Client: The target is FAD assembly factor SdhE: MYTAEQKARIKWACRRGMLELDVVIMPFFEECFDSLTESEQDDFVALLESDDPDLFAWVMGHGRCENLGLAAMVDKIVAHNLSKVR

My starting minibinder is: MSKEEKEIDELTSKLMKLFRKLFRKEVKEKIKENGKISYEEIQKIFLRFLPIFRKEVEKLRENN

Computed backbone of the complex, before any changes:
């Protein structure tokens, strides 16, 4: 279970300085993180350790993370964002 | 990685760079027009491009 202090640090890590990533990752964190299972929350936090170019490529559908849990987490992030497209 | 897979990867990388360039251009144009841009406006611009790019990548993998 993540504490409020831990979530504040995770929220800060969601700010990548790459605009394309910021508008994808931050809304998912704010809207979905608390609804994830603990295992999925761990995968999200681990995913934030990835380099921006890798993370962006995966979001765009170019390549896939070798770690199956992280790859599934990217899928969840993308699906959430695509559900918001009218 | 096969030669065909390398070619698809290279084309996809070029398409991703183009998408990023177009996205940033639209953000800059909105700032130029309004003097500023909100996070919500940036998000709306990106979400218009995201499904288009992912569909084009899928086409590259299916057609080649």
């Amino acid at each position: 279970m993540y504490t409020a202090e831990q979530k504040a640090r995770i929220k800060w890590a969601c700010r990548r300085g790459m605009l394309e990533l910021d508008v994808v990752i931050m809304p998912f964190f704010e809207e979905c993180f608390d609804s994830l299972t603990e295992s999925e929350q761990d995968d999200f936090v681990a995913l934030l350790e990835s380099d921006d170019p890798d993370l962006f490529a995966w979001v765009m559908g170019h390549g896939r993370c070798e770690n199956l849990g992280l790859a599934a987490m990217v899928d969840k992030i993308v699906a959430h964002n695509l559900s918001k497209v009218r | 990685m096969s030669k065909e897979e390398k070619e698809i990867d290279e084309l996809t990388s070029k398409l991703m760079k183009l998408f990023r360039k177009l996205f940033r251009k639209e953000v800059k144009e909105k700032i130029k027009e309004n003097g500023k841009i909100s996070y919500e406006e940036i998000q709306k611009i990106f979400l218009r491009f995201l499904p288009i790019f992912r569909k084009e990548v899928e086409k590259l993998r299916e057609n080649n």

Consultant: All the structures and effects that follow are computed predictions, judged at the binding interface, rather than measurements.

Client: Binder D9 touches target H62, R20 meets target M18 and salt-bridges E20, and F46 sits among target E20, V23, V24, F56 and M60. Would ordering D9I, R20A and F46Y give me a better binder?

Consultant: No, a far worse one is predicted, with no reliable bound arrangement. Losing the salt bridge or burying a hydroxyl may be responsible.

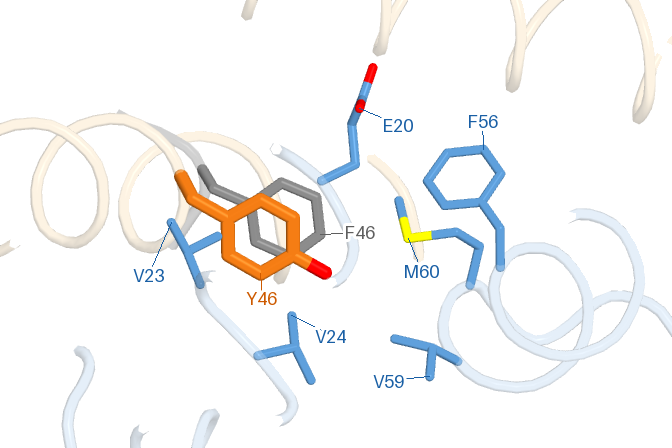
F46Y (old side chain gray, new orange) is shown with target residues in blue, including V23, F56 and M60. These views use one predicted model apiece and draw its polar contacts as dashes; the text counts only contacts that most of the models share.

Client: Back on the starting design, do D9W and K44Q push affinity up or down? D9 rests on target H62, while K44 has no steady partner.

Consultant: Up, by prediction, making this the baseline. W9 covers target H62 and G63, and binder T12 now hydrogen-bonds to that histidine. Q44 makes no lasting contact, so the broad indole ring is the likelier contributor.

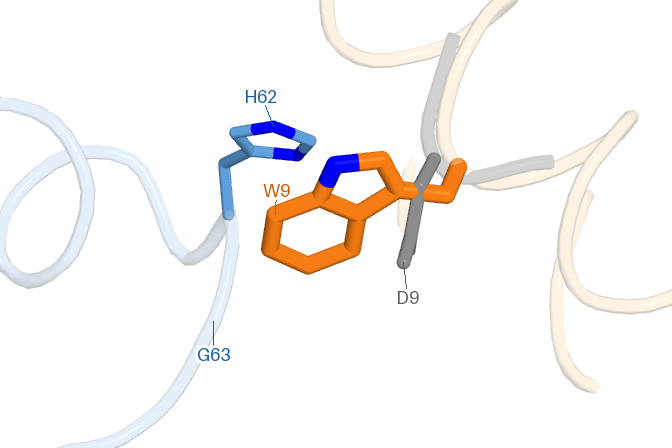
D9W is shown beside target H62 and G63.

Client: Suppose the baseline acquires L50Q, F53W and R61E. L50 touches target V59, M60 and L82, F53 meets target M60, and R61 hydrogen-bonds to target G61's backbone. Which way does binding move?

Consultant: Sharply downward, in the model, and no dependable pose emerges. Polar glutamine may suit that greasy patch poorly, though the larger ring and reversed charge are also suspects.

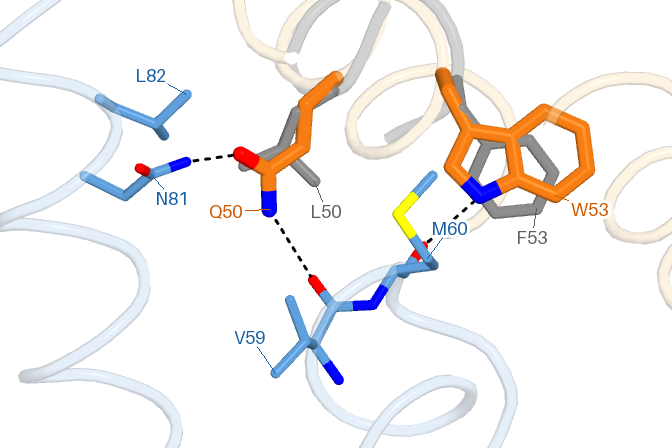
L50Q and F53W appear with target V59, M60, N81 and L82.

Client: S13 hydrogen-bonds to target H62, and R20 contacts target M18, E20 and F56. With S13R and R20I, would binding get stronger?

Consultant: No, it is predicted to weaken greatly, leaving the binder's placement uncertain. Isoleucine cannot offer target E20 a polar partner, which may be part of the cost.

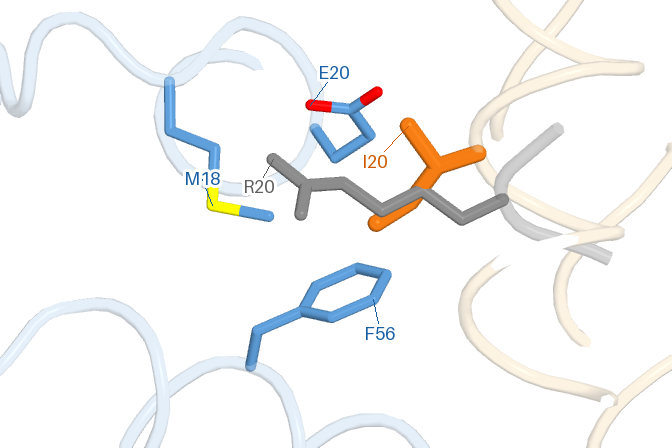
R20I is shown with target M18, E20 and F56.

Client: L47 touches target N81, and R61 bonds to target G61's backbone. True or false: L47F with R61A weakens binding.

Consultant: True, the computed loss is large. F47 reaches target V24, N81 and V85, while A61 has no steady contact. The ring may fit awkwardly despite its extra contacts, or the lost positive charge may matter.

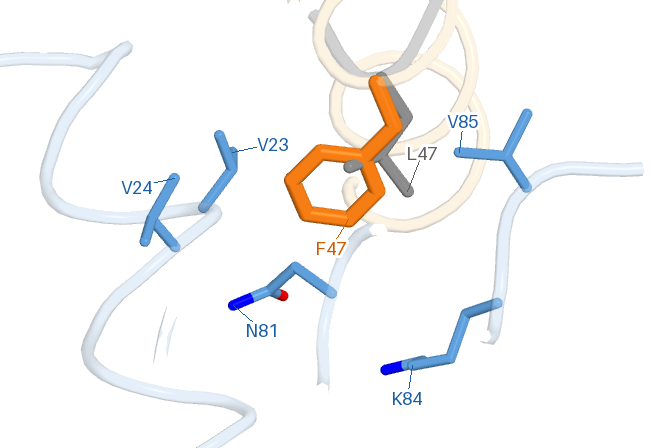
L47F appears among target V24, N81 and V85.

Client: Would ordering S13E and Q43R improve the binder? S13 hydrogen-bonds to target H62, and Q43 lies against target V23, bonding to its backbone.

Consultant: Yes, it is predicted to be better, and becomes the baseline. R43 lies along target V23, P27 and K84, salt-bridges E31 and hydrogen-bonds to N81. E13 keeps the histidine bond, and binder Q44 gains bonds to the backbone of target K84 and R86. Arginine's reach and charge probably help, though its effect is not isolated.

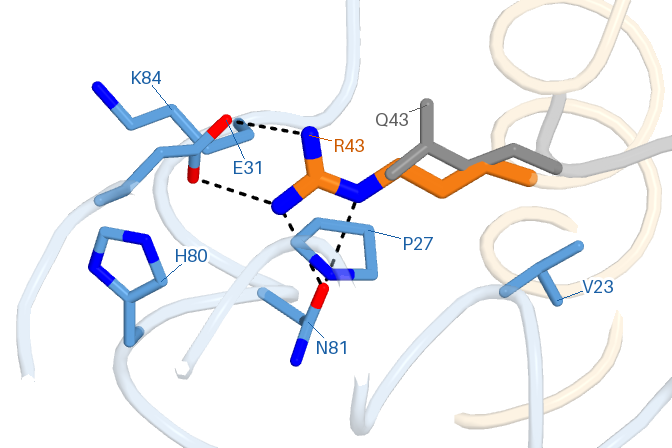
Q43R is shown with target V23, P27, E31, N81 and K84.

Client: E13 bonds to target H62, and M16 nestles among target F56, A57, M60 and H62. In your view, do E13I and M16Q raise or lower affinity?

Consultant: They lower predicted affinity. I13 only leans on the histidine, while Q16 hydrogen-bonds to it but leaves target A57 and M60. That largely nonpolar patch seems to prefer methionine.

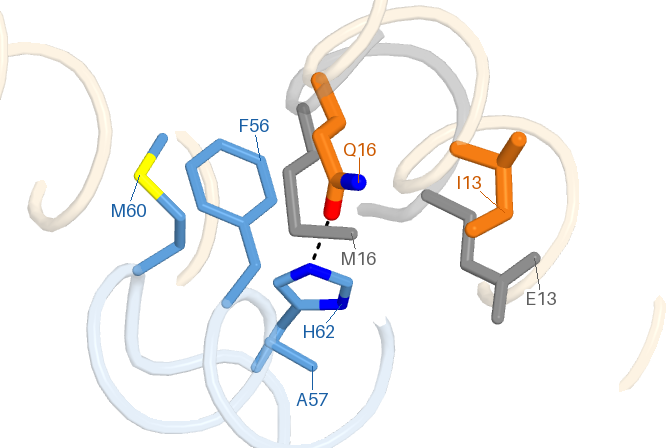
M16Q and E13I appear with target F56, A57, M60 and H62.

Client: L47 touches target N81 and V85, and R61 bonds to target G61. If the baseline takes L47Y and R61L, where does binding go?

Consultant: Far downward, the prediction says, without a trustworthy pose. Again an aromatic at binder position 47 accompanies a lost charge at 61, so I cannot separate them.

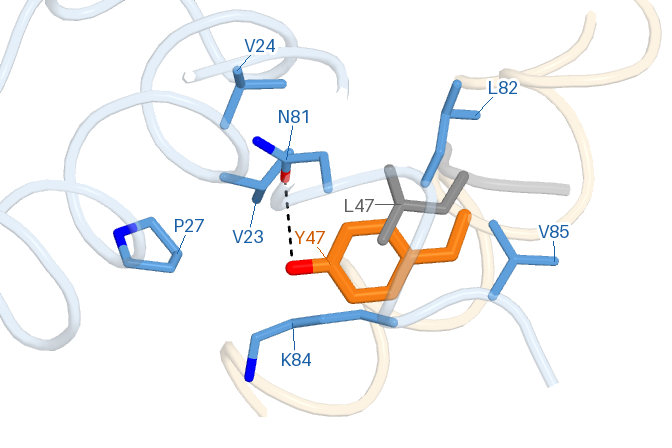
L47Y is shown near target V24, N81 and V85.

Client: Would a binder carrying I42K, P51L and F53Y bind more strongly? I42 touches target L19 and V23, P51 target L82, and F53 target M60.

Consultant: Yes, modelled binding strengthens, and all three join the baseline. K42 keeps only target L19, while L51 and Y53 keep their predecessors' partners. The contacts don't explain the gain, but replacing proline may steady the binder's second helix.

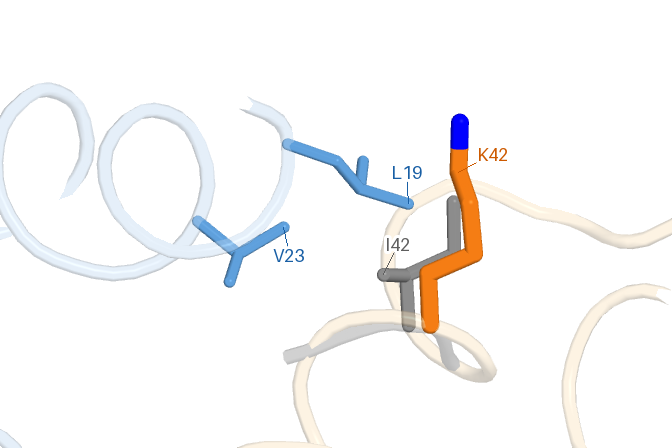
I42K appears beside target L19 and V23.

Client: Y39 rests on target V23 and P27 and hydrogen-bonds to D22's backbone. True or false: Y39L makes a weaker binder.

Consultant: False, it is predicted to be stronger, and this design becomes the baseline. L39 touches only target V23, so added contacts are not the explanation. Leucine's preference for helices might be.

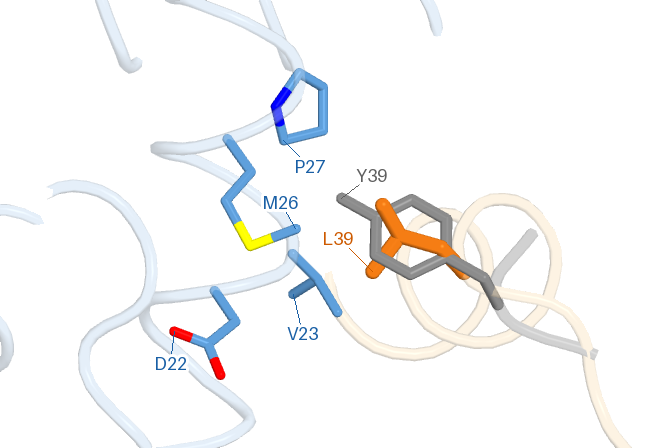
Y39L is shown with target D22, V23, M26 and P27.

Client: K59 has no lasting contact with the target. Would ordering K59E get me a better binder?

Consultant: No, an equivalent one is expected, so the baseline stands. E59 finds no partner either, which probably explains why reversing the charge matters so little.

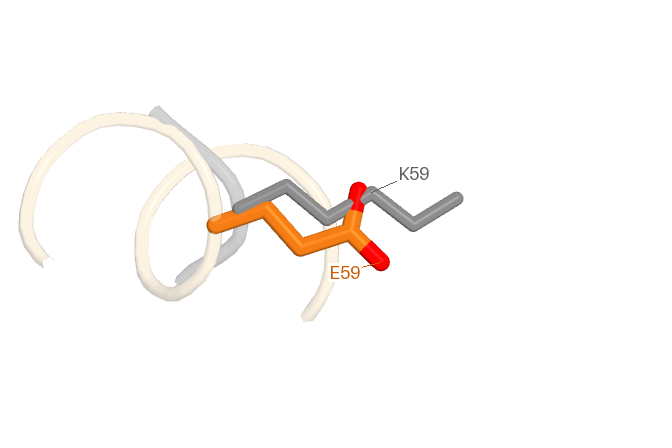
K59E is shown with no target residue close enough to draw.

Client: Do E13S, R20S and L50F send affinity up or down? E13 touches target H62, R20 target M18, E20 and F56, and L50 target V59, M60 and L82.

Consultant: Neither, by prediction, so they are not kept. S13 only grazes the histidine, S20 hydrogen-bonds to target E20, and F50 adds target V78. The new bond and wider packing may offset the lost salt bridge.

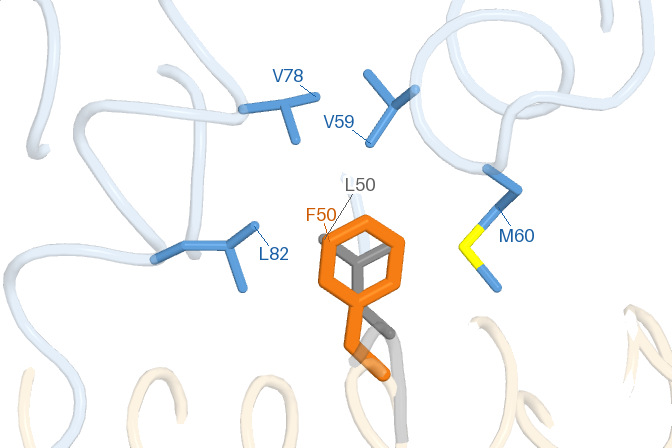
L50F appears with target V59, M60, V78 and L82.

Client: Imagine the baseline with E13D, E40A and L50R. E13 touches target H62, E40 salt-bridges target R86, and L50 covers target V59, M60 and L82. Which way does binding shift?

Consultant: Steeply downward in the prediction, with no convincing placement. Burying a charge in that hydrophobic patch is a plausible cause, and removing the salt bridge may add to it.

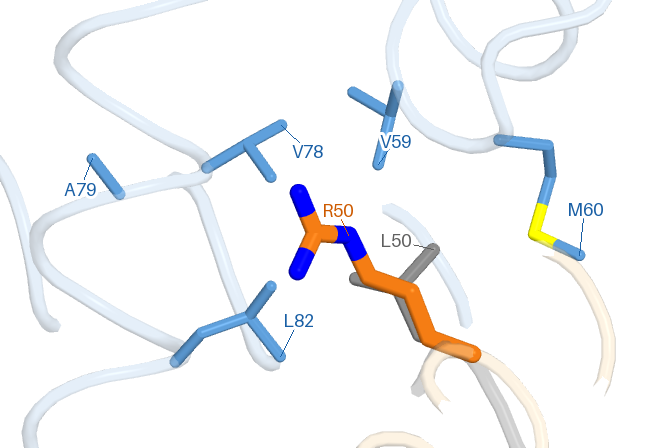
L50R, laid onto the earlier design's pose, appears with target V59, M60, V78 and L82.

Client: With L50 on that same patch and R61 bonded to target G61, would L50F and R61K strengthen binding?

Consultant: No, computed binding stays about the same, as does the baseline. F50 contacts target M60, V78 and L82, while K61 has no steady partner. The backbone bond thus looks dispensable here, although the positive charge may still count.

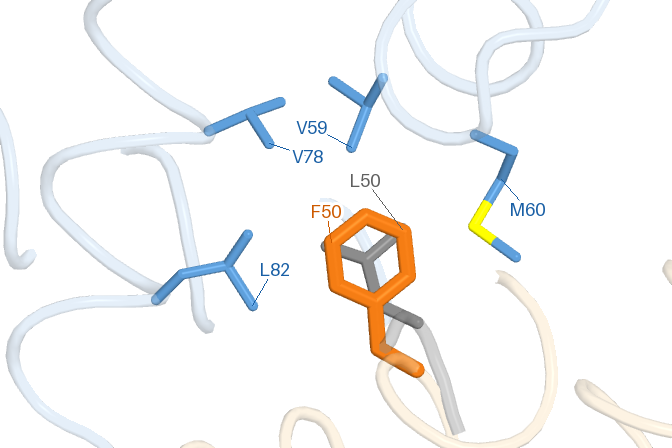
L50F is shown against target V59, M60, V78 and L82.

Client: E13 touches target H62, and V27 touches target L19. True or false: E13K with V27A weakens the binder.

Consultant: True, predicted binding is much weaker. Neither new residue holds a contact, and binder M16 loses target A57 and M60. Alanine may be too short, or lysine unwelcome by the histidine, loosening the first helix's fit.

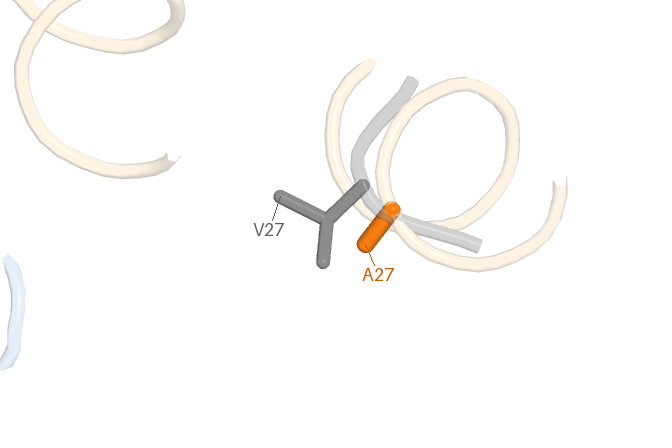
V27A is shown with the old binder laid onto the new pose and no target residue within drawing distance.

Client: M16 sits among target F56, A57, M60 and H62. R54 touches target M60 and V78 and bonds to the backbones of W58 and V59. Would ordering M16H and R54W be an improvement?

Consultant: No, expect a far worse binder. H16 loses target A57, and W54 bonds to target M60's backbone instead, also reaching L82. Binder F46 and L50 each lose some packing, suggesting that the rigid rings disturb the hydrophobic center.

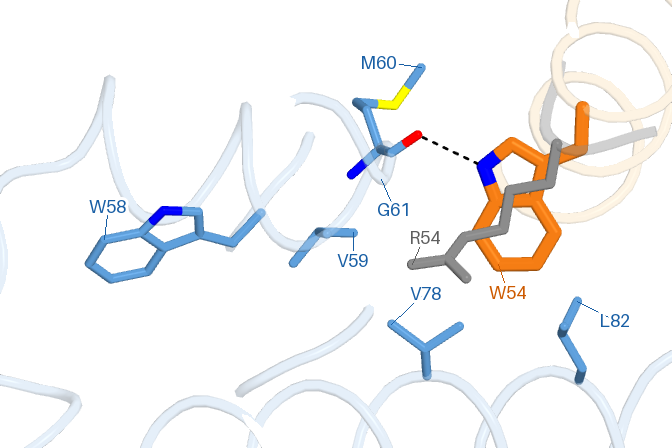
R54W appears with target W58, V59, M60, V78 and L82.

Client: W9 covers target H62 and G63, E40 pairs with target R86, and Y53 touches target M60. Do W9S, E40P and Y53I move affinity up or down?

Consultant: Down a long way, as modelled. S9 scarcely reaches the histidine and P40 loses the salt bridge, while I53 still meets target M60. Those losses, and proline's tendency to disrupt helices, could all contribute.

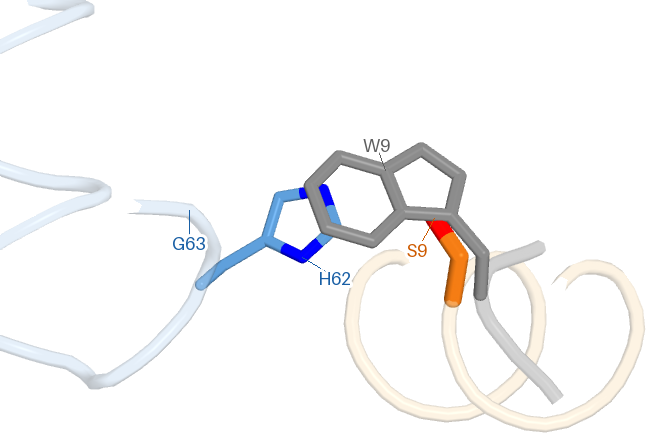
W9S is shown beside target H62 and G63.

Client: K42 touches target L19, and F46 contacts target E20, V23, V24, F56, V59 and M60. Were the baseline to acquire K42L and F46Y, where would binding head?

Consultant: Strongly downward, by prediction. L42 adds target V23, and Y46 keeps every partner except target V59. The similar isoleucine is tolerated at binder position 42 in earlier designs, so I suspect the cost of burying tyrosine's hydroxyl.

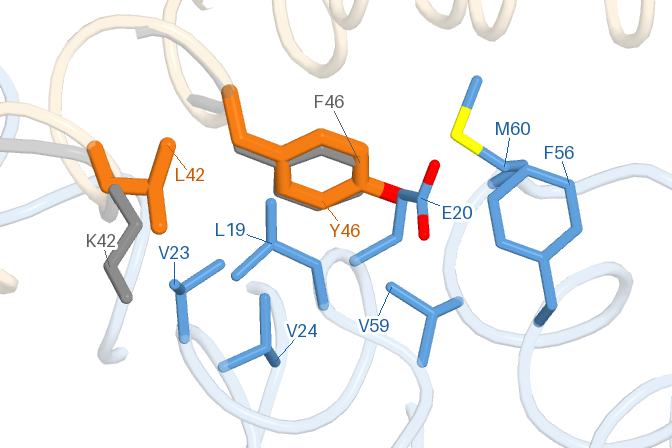
F46Y and K42L appear with target L19, V23, V24, F56 and M60.

Client: E10 has no steady partner, while R54 bonds to the backbones of target W58 and V59. Would E10K and R54K make binding stronger?

Consultant: No, predicted binding hardly changes, so neither is kept. K10 stays unengaged, and K54 only brushes target M60, G61, V78 and L82. Arginine's backbone bonds appear not to be essential.

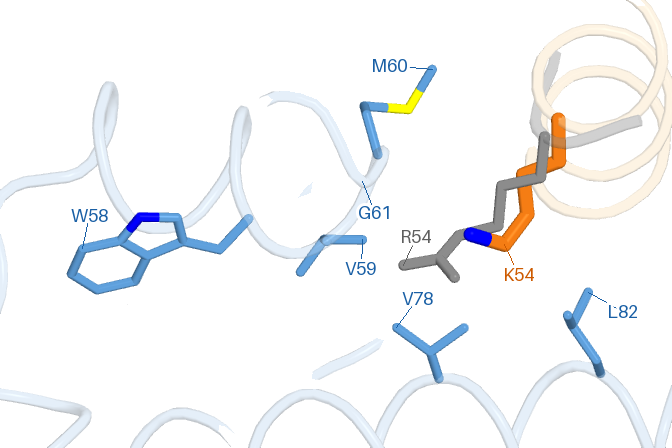
R54K is shown near target W58, V59, M60 and V78.

Client: Which design comes out best overall?

Consultant: The one carrying D9W, S13E, Y39L, I42K, Q43R, K44Q, P51L and F53Y. It has a confidently modelled interface and is predicted to bind far better than the start: MSKEEKEIWELTEKLMKLFRKLFRKEVKEKIKENGKISLEEKRQIFLRFLLIYRKEVEKLRENN

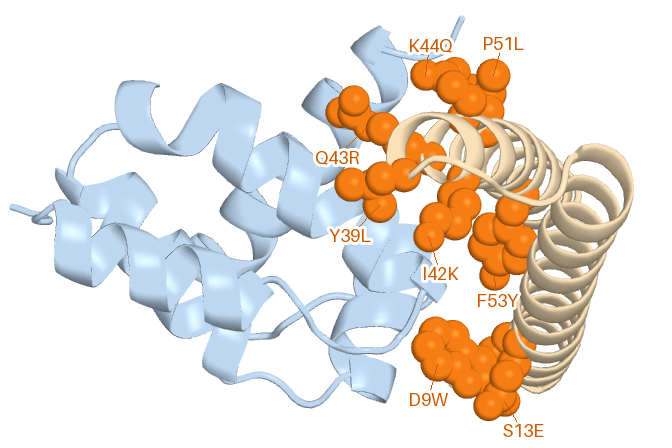
The final complex shows the target in pale blue and the binder in pale orange, with side chains that differ from the start as orange spheres.

Client: What does this target want from a binder?

Consultant: The predictions favor a hydrophobic center around target F56, V59 and M60, supplied by binder M16, F46 and either leucine or phenylalanine at 50. Around it, they favor tryptophan at binder position 9 over target H62 and G63, leucine at 39 against target V23, and valine at 27 against target L19.

At the rim, they favor partners for the target's charges: arginine or another hydrogen-bond donor at binder position 20 for target E20, R43 for target E31, and E40 for target R86. Arginine or lysine both seem acceptable at binder positions 54 and 61.

They disfavor designs with polar residues at binder positions 16 or 50, tyrosine at 46, aromatics at 47 or 54, or positive charge at 13. Most of these lessons are inferred from grouped substitutions, and Y39L is the only predicted gain shown on its own.